Single and paired replacements in a minibinder against Rho-associated protein kinase 2

The surface covered by the binder is an exposed strand edge of the target and the ground on either side of it. Nonpolar side chains form its middle, lysines and acids are scattered around them, and helices and loops frame the whole. The target is Rho-associated protein kinase 2, a serine/threonine kinase that acts downstream of the small GTPase RhoA.

Target sequence: MDRIDDVHRMERLLELESRISDVKSEINIDSLLDTVQALYLDCSHPALRRIKNIESYVQRYEEAAQFIENCRMKADDFTVIKTIGRGAFGEVQLVRHKSTKKLYAMKLLSKFEMVCVLLSFYYFSLF

Starting binder, a 65-residue minibinder: MLSVDRVVYFRIEEDGNVLRLQELTDPDGQEWYMVIVELEDEDEAEDASEWIDALVIYLIRDLLR

Structure prediction before any mutation:
């Protein structure tokens, strides 16, 4: 009996771990971390912080929210080594992360330029 | 300097690569996507360019919907 209960607990754990690791899952680890940060930011609005319980929550989670924010990659975190490809909307660049020294491929895409190209493509499609 | 507005996250784990998509706003208020893929070495660079172009096609498809 105790072994059957342990098997069922392990099966539930493996399923949960599988979903947290699956990038297509709504509860993947990155979505969970984004949810924590979004809630913290929403509660940080000055009108809401006048409520004592919300102010206590904001103060409680400030360090965790800062840690999550500091884990996000920023364009300034990278040194550009060279261009490795060209496509629509710009170039793909080989970059190195300044602090970890790891290599990445990076592309920056302007939303405005993407819209302009899509509208031009749409126009060509009509003729 | 670009600031992060929203993270749209997309991670590919079959070969250990991490693919990330982020929405950014520059100081002038212009909006951007940043697409980034971790590499083990420079030899992976050509394949990574194809991965990023595939994500761009995904973004275009999403916008056309």
């Amino acid at each position: 009996m105790d072994r059957i209960d342990d098997v069922h607990r392990m099966e539930r754990l493996l399923e949960l771990e599988s979903r947290i690791s699956d990038v297509k899952s709504e509860i993947n680890i990155d979505s969970l971390l984004d949810t924590v940060q979004a809630l913290y930011l929403d509660c940080s609005h000055p009108a809401l912080r006048r409520i004592k319980n919300i102010e206590s929550y904001v103060q409680r989670y400030e360090e965790a929210a800062q840690f999550i924010e500091n884990c996000r990659m920023k364009a300034d975190d990278f040194t550009v080594i060279k261009t490795i490809g060209r496509g629509a909307f710009g170039e793909v660049q080989l970059v190195r992360h300044k602090s970890t020294k790891k290599l990445y491929a990076m592309k920056l895409l302007s939303k405005f330029e993407m819209v302009c190209v899509l509208l031009s493509f749409y126009y060509f499609s009509l003729f | 300097m670009l600031s992060v507005d929203r993270v749209v996250y997309f991670r590919i784990e079959e070969d250990g690569n991490v693919l990330r998509l982020q929405e950014l706003t520059d100081p002038d208020g212009q909006e951007w996507y940043m697409v980034i893929v971790e590499l083990e070495d420079e030899d992976e660079a050509e394949d990574a360019s194809e991965w990023i172009d595939a994500l761009v096609i995904y973004l275009i498809r999403d916008l056309l919907r």

In the starting model, the binder's third strand (Q30 to E38) runs beside target residues K102 to K111, joined to them by backbone hydrogen bonds. The binder's helix lies over target I84, F89, V92 and K107. Both structures and outcomes here are computed, by a model that scores predicted interfaces; nothing is measured. Each trial is compared with the incumbent, the best design so far, and a replacement is carried forward only if the modelled interaction gets stronger.

1. The first trial makes M34I/E38Y, both on the binder's third strand. The modelled interaction gets weaker. M34 packs against target M73, M106 and L108, and I34 loses M73. E38 pairs its charge with target K102 and touches Y104; Y38 lies against both without the charge pair. Isoleucine's shorter reach may explain the lost M73 contact, but the trial cannot say which replacement matters more.

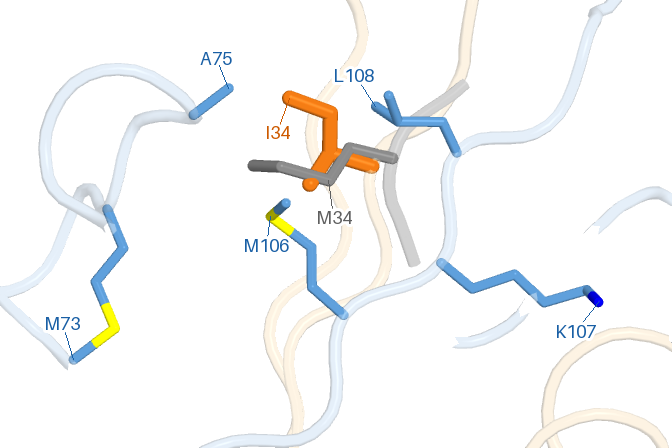
M34I in close-up, with the old side chain in gray, the new one in orange and target residues M73, A75, M106, K107 and L108 in blue. The close-ups each come from a single predicted structure, whose polar contacts are dashed; the description keeps to bonds found in a majority of the models.

2. The second trial makes V35A/E38Q on the same strand. The modelled interaction gets stronger, and both replacements are carried forward. A35 keeps the backbone hydrogen bond with target K107. Q38 gives up the charge pair with K102 but packs on V23, K102 and Y104. The binder also shifts, bringing V7 and Y9 onto target D34 and the Y9 side chain into a hydrogen bond with the backbone of D30. Glutamine, polar but uncharged, seems to suit this mixed spot, though the gain belongs to the pair.

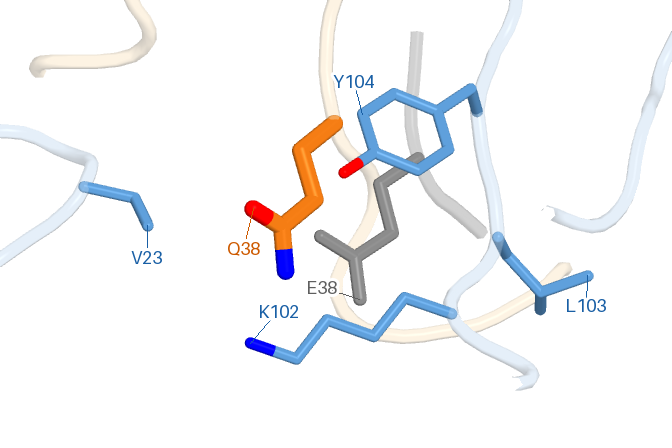
E38Q in close-up, with target residues V23, K102, L103 and Y104.

3. The third trial makes W32A, at a strand position facing target L108, L109 and S110. The modelled interaction gets weaker. W32 packs on all three residues, whereas A32 makes only slight contact with L109, S110 and K111. I60 gains V117 and F121, but the Y9 hydrogen bond to D30 disappears and I52 loses V92 and M106. The likely reason is the loss of a large aromatic surface that a methyl group cannot replace.

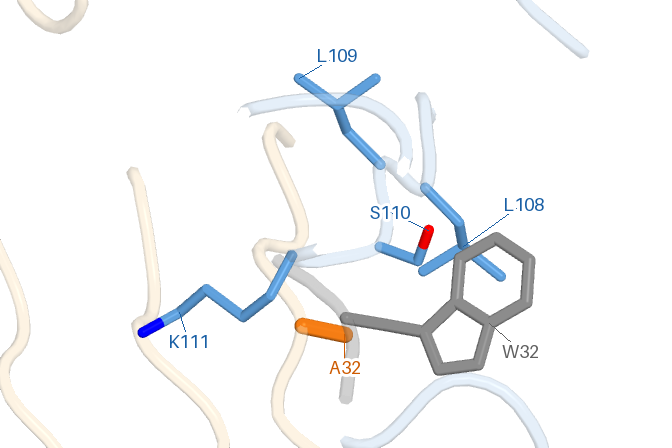
W32A in close-up, with target residues L108, L109, S110 and K111.

4. The fourth trial makes E40Q, in the loop between the third strand and the helix. The modelled interaction is unchanged. E40 forms a salt bridge with target K24; Q40 only grazes V23 and K24. This charge pair probably adds little to the predicted strength.

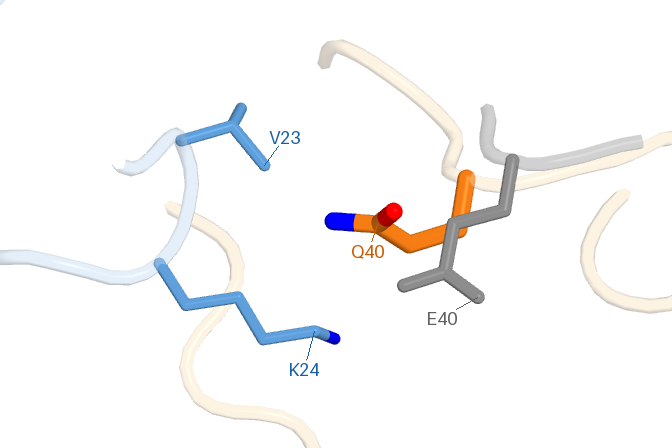
E40Q in close-up, with target residues V23 and K24.

5. The fifth trial makes D41S/D53E, the first in the loop and the second on the helix. The modelled interaction gets stronger, and both replacements join the incumbent. Residue 41 has only marginal contact with target L103 before and after. E53 keeps the salt bridge that D53 makes with target K107 and adds packing on G87, as its longer side chain plausibly allows. Elsewhere R20 is no longer close to the like-charged R72, and I52 loses M106. The two replacements are not tested apart.

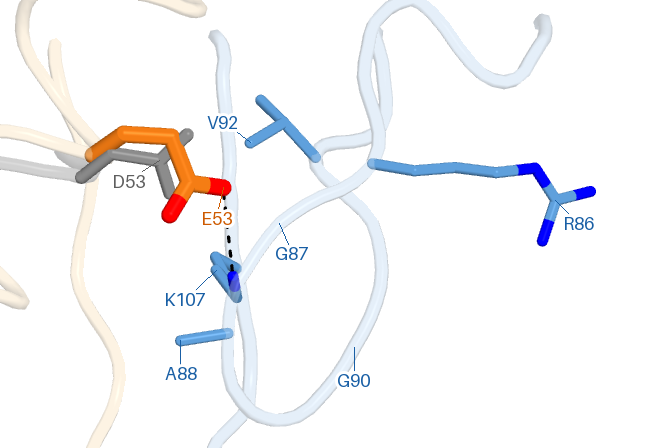
D53E in close-up, with target residues R86, G87, A88, G90, V92 and K107.

6. The sixth trial makes I36Q, in the middle of the third strand. The modelled interaction gets weaker. I36 packs on target F78, Y104 and M106, of which Q36 keeps only M106. The Q22 side chain also loses its hydrogen bond to the backbone of M73, and M34 loses its packing there. A polar amide is probably a poor match for this largely nonpolar site.

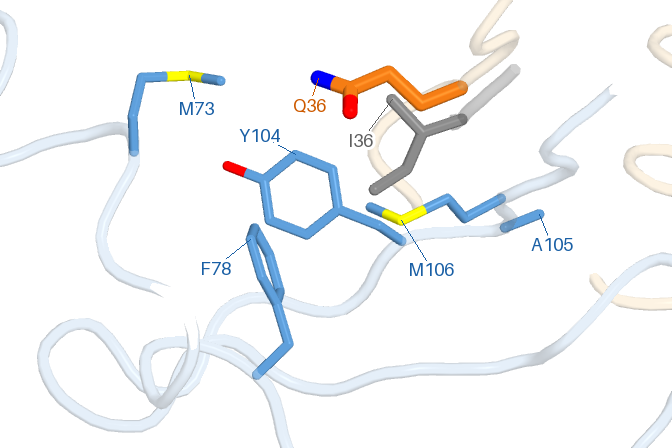
I36Q in close-up, with target residues M73, F78, Y104, A105 and M106.

7. The seventh trial makes Y33F, further back on the same strand. The modelled interaction is about the same. F33 keeps every contact of Y33: the backbone hydrogen bond with target L109 and the packing on L109, K111 and M114. The ring appears to do the work here, with the hydroxyl dispensable.

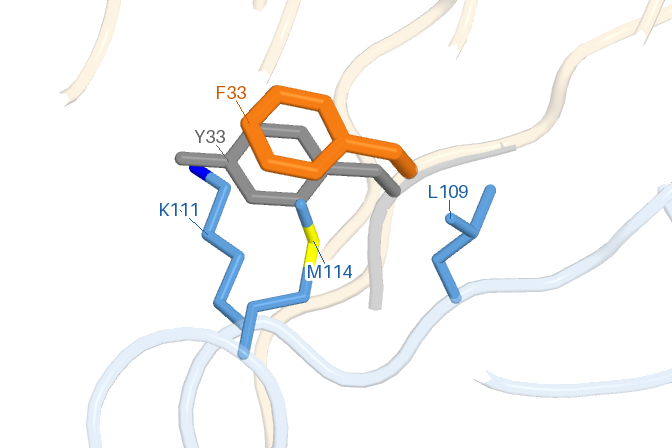
Y33F in close-up, with target residues L109, K111 and M114.

8. The eighth trial makes E42L, at the start of the helix. The modelled interaction holds level. E42 pairs with target K82 and packs on L94; L42 gives up the charge pair and packs on L94 and L103. Added nonpolar contact may offset the lost charge pair.

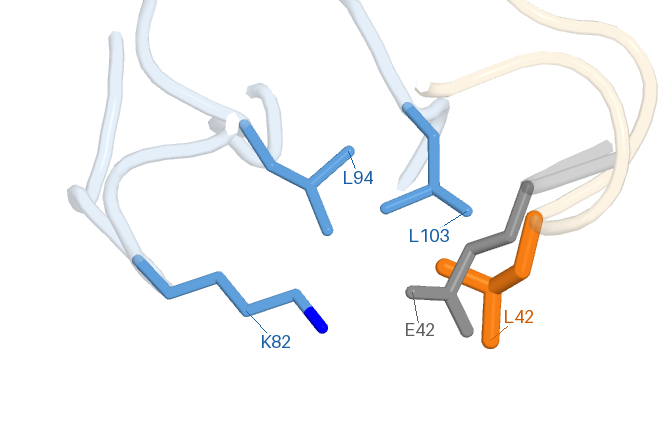
E42L in close-up, with target residues K82, L94 and L103.

9. The ninth trial makes M34L/E53Y, one on the third strand and one on the helix. The modelled interaction gets much weaker. L34 keeps target M106 and L108 but loses M73. Y53 still packs on G87 but has no salt bridge with K107, since tyrosine carries no negative charge to offer the lysine. That loss may contribute, but the shares of the two replacements remain unknown.

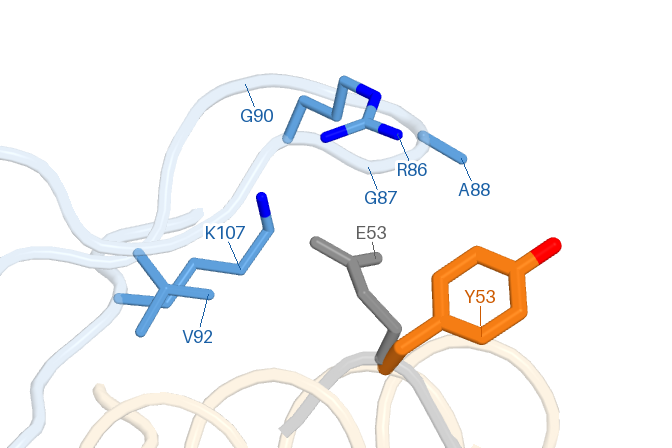
E53Y in close-up, with target residues R86, G87, A88, G90, V92 and K107.

10. The tenth trial makes L39I, where the third strand runs into the loop. The modelled interaction does not change. I39 keeps the backbone hydrogen bond with target L103 and the packing on it, but no longer packs on Y104 or A105. The two side chains are similar in size and equally nonpolar, which may be why the swap is tolerated.

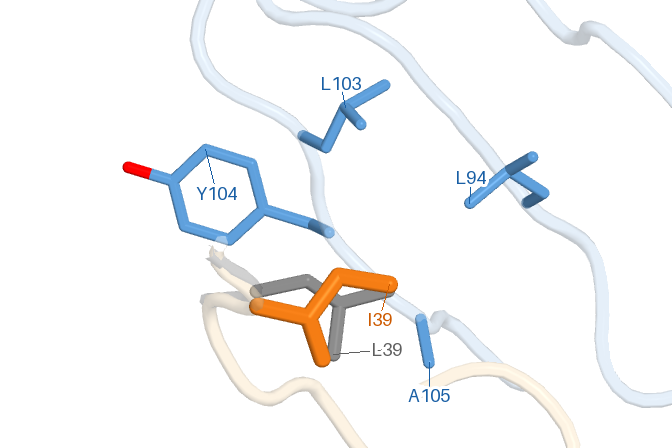
L39I in close-up, with target residues L94, L103, Y104 and A105.

11. The eleventh trial makes V37S/I52V, on the third strand and the helix. The modelled interaction gets much weaker. S37 keeps its backbone hydrogen bond with target A105, but V52 loses the packing of I52 on V92 and K107. The binder shifts, and Y33, M34 and I36 lose contacts with L109, M73 and M106 respectively. Both replacements trim nonpolar surface, a plausible cause, but their effects cannot be separated.

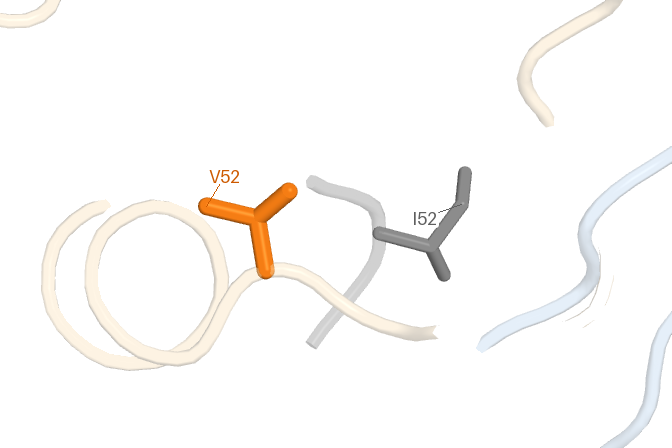
I52V in close-up, with the old binder laid onto the new pose and no target residue close enough to be drawn.

12. The twelfth trial makes E40D/V56L, in the loop and on the helix. The modelled interaction gets weaker. D40 loses the salt bridge with target K24, perhaps because it is shorter. L56 keeps K107 and gains F89 but gives up L109, while Y33 also loses L109 and L59 loses M114. The contacts do not show which replacement is responsible.

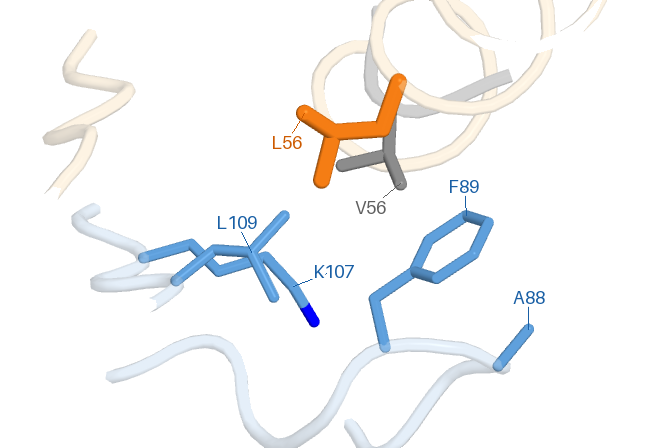
V56L in close-up, with target residues A88, F89, K107 and L109.

13. The thirteenth trial makes R6S/A35M, near the binder's N-terminus and on the third strand. The modelled interaction stays about the same. R6 only brushes target D42, and S6 makes no lasting contact. M35 keeps the backbone hydrogen bond with K107 and adds packing on L109, but M34 loses M73. The extra nonpolar reach apparently brings no net benefit in this pairing.

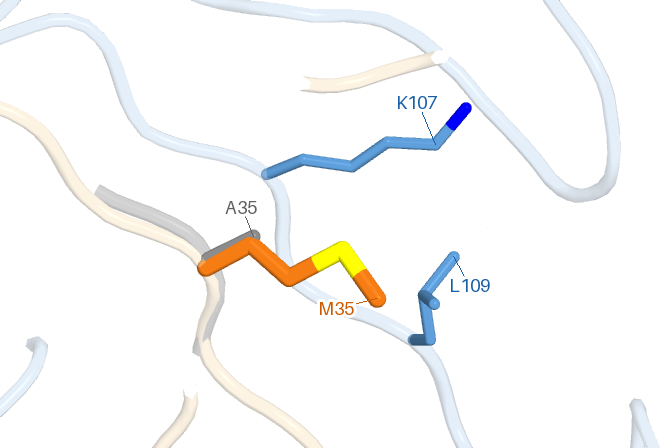
A35M in close-up, with target residues K107 and L109.

14. The fourteenth trial makes E23D, on the second strand opposite target K111. The modelled interaction gets stronger, and D23 enters the incumbent. It keeps both the salt bridge with K111 and the packing on it. The differences lie at the binder's N-terminus, where L2 now packs on target D42 and S3 and V4 on A38. These added contacts may account for the gain, though how the shorter acid brings them about is not evident.

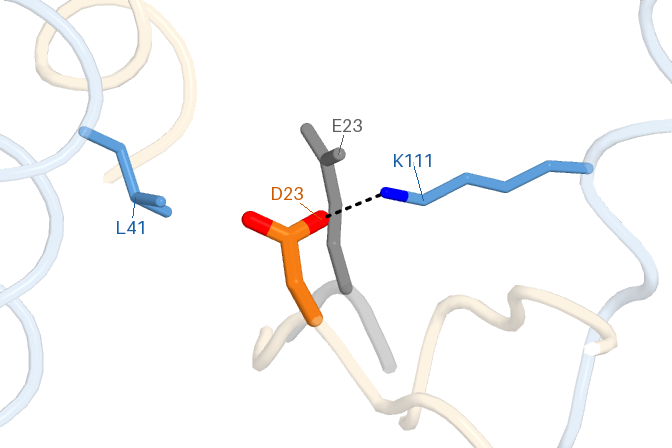
E23D in close-up, with target residues L41 and K111.

15. The fifteenth trial makes D23N at the same position. The modelled interaction gets weaker. N23 offers target K111 a hydrogen bond in place of a salt bridge. L2 and S3 lose their packing on D42 and A38, and the S3 backbone loses its hydrogen bond to D42. Since size barely changes, the missing negative charge is the likeliest cause.

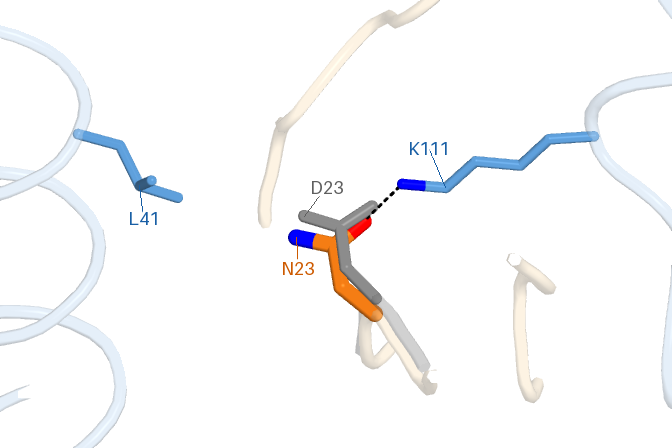
D23N in close-up, with target residues L41 and K111.

16. The sixteenth trial makes R11K/Q38Y, on the first and third strands. The modelled interaction is no different overall. R11 hydrogen-bonds to the backbone of target K24 and pairs with E26; K11 merely packs on E26. Y38 keeps the contacts of Q38 with V23, K102 and Y104 and adds K24. Wider aromatic contact may compensate for the weaker hold of K11, but the pair leaves this open.

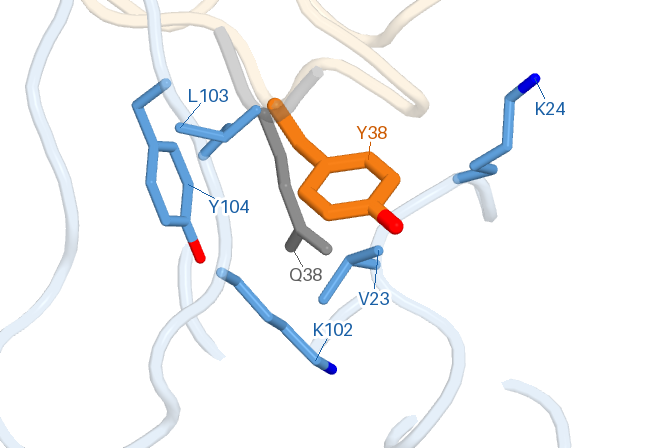
Q38Y in close-up, with target residues V23, K24, K102, L103 and Y104.

17. The seventeenth trial makes L24D, on the second strand. The modelled interaction gets much weaker. L24 lightly touches target A75 and L108; D24 lightly touches K74 and A75. S3 loses A38, the V4 backbone loses its hydrogen bond to D42, and R20 loses D30. A charged group is probably unwelcome beside these nonpolar residues, yet such light contacts do not fully explain so large a drop.

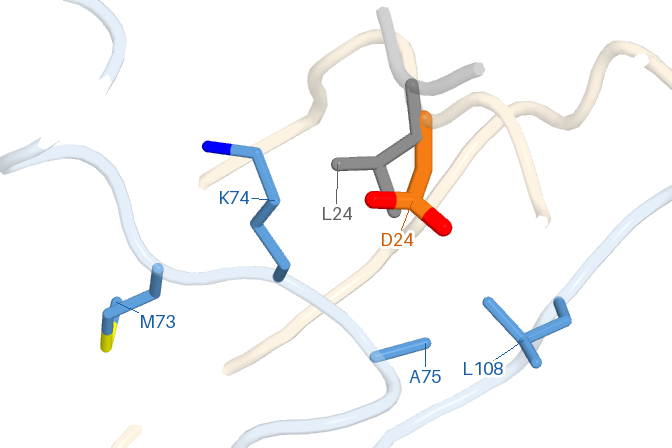
L24D in close-up, with target residues M73, K74, A75 and L108.

18. The eighteenth trial makes S3D, in the N-terminal loop. The modelled interaction gets weaker. S3 packs on target A38 and L41 and hydrogen-bonds to D42 through both backbone and side chain; D3 keeps none of this. L2 and V4 lose their contacts with D42 and A38 too. Repulsion between two acids, D3 and target D42, is a likely reason.

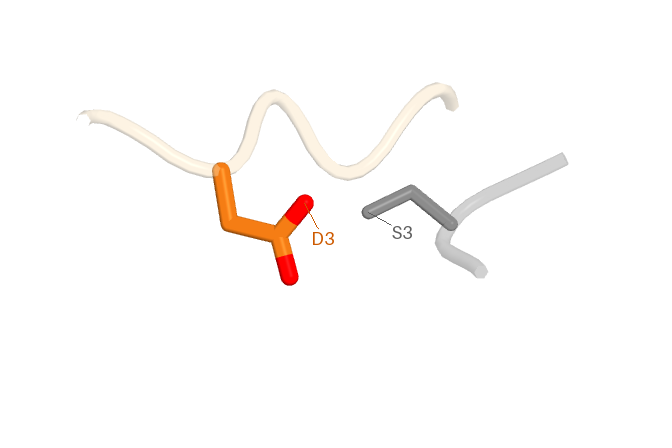
S3D in close-up, with the old binder laid onto the new pose and no target residue close enough to be drawn.

19. The nineteenth trial makes I36L/A48Q, on the third strand and the helix. The modelled interaction gets much weaker. L36 packs on the same target residues as I36: F78, Y104 and M106. A48 only skims A105, and Q48 makes no lasting contact. Away from these sites, S3 and V4 lose hydrogen bonds to D42, and R11 loses its salt bridge with E26. The contacts at the replaced positions do not explain the size of the drop.

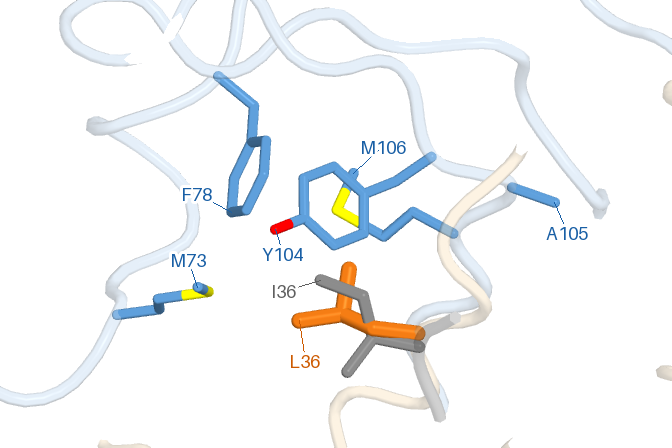
I36L in close-up, with target residues M73, F78, Y104, A105 and M106.

The best design is therefore the incumbent from the fourteenth trial, which carries E23D, V35A, E38Q, D41S and D53E. Its modelled interaction is much stronger than that of the starting binder.

Final binder: MLSVDRVVYFRIEEDGNVLRLQDLTDPDGQEWYMAIVQLESEDEAEDASEWIEALVIYLIRDLLR

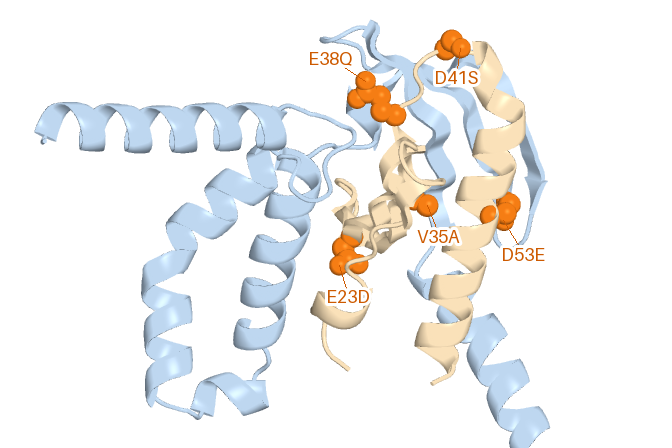
The whole final complex, with the target in pale blue, the binder in pale orange and the side chains that differ from the start as orange spheres.

What this target wants, as far as the predictions show, is a strand laid along its own edge, with the right side chains at a few positions. W32 should stay large and aromatic over target L108, L109 and S110. Position 33 needs a ring, with or without a hydroxyl. Position 36 favors a nonpolar side chain against F78, Y104 and M106; isoleucine is the safest choice, since glutamine weakens the interaction and leucine fails in company with A48Q. M34 is best left alone, though both of its replacements were tried only in pairs.

Charge matters most opposite the lysines. Position 23 favors an acid facing target K111, with aspartate ahead of glutamate and asparagine behind. An acid at position 53 suits K107, although this too rests on paired replacements. Charge pairs at 40 and 42 look expendable one at a time. Position 38 accepts glutamine or tyrosine, depending on what accompanies it.

The predictions also favor keeping I52 on the helix, with the caution that its only replacement came with V37S. At the N-terminus they favor a small, uncharged S3 beside target D42. The things to avoid are an added acid at position 3 or 24, a polar side chain at 36, and the loss of the broad aromatic surface at 32.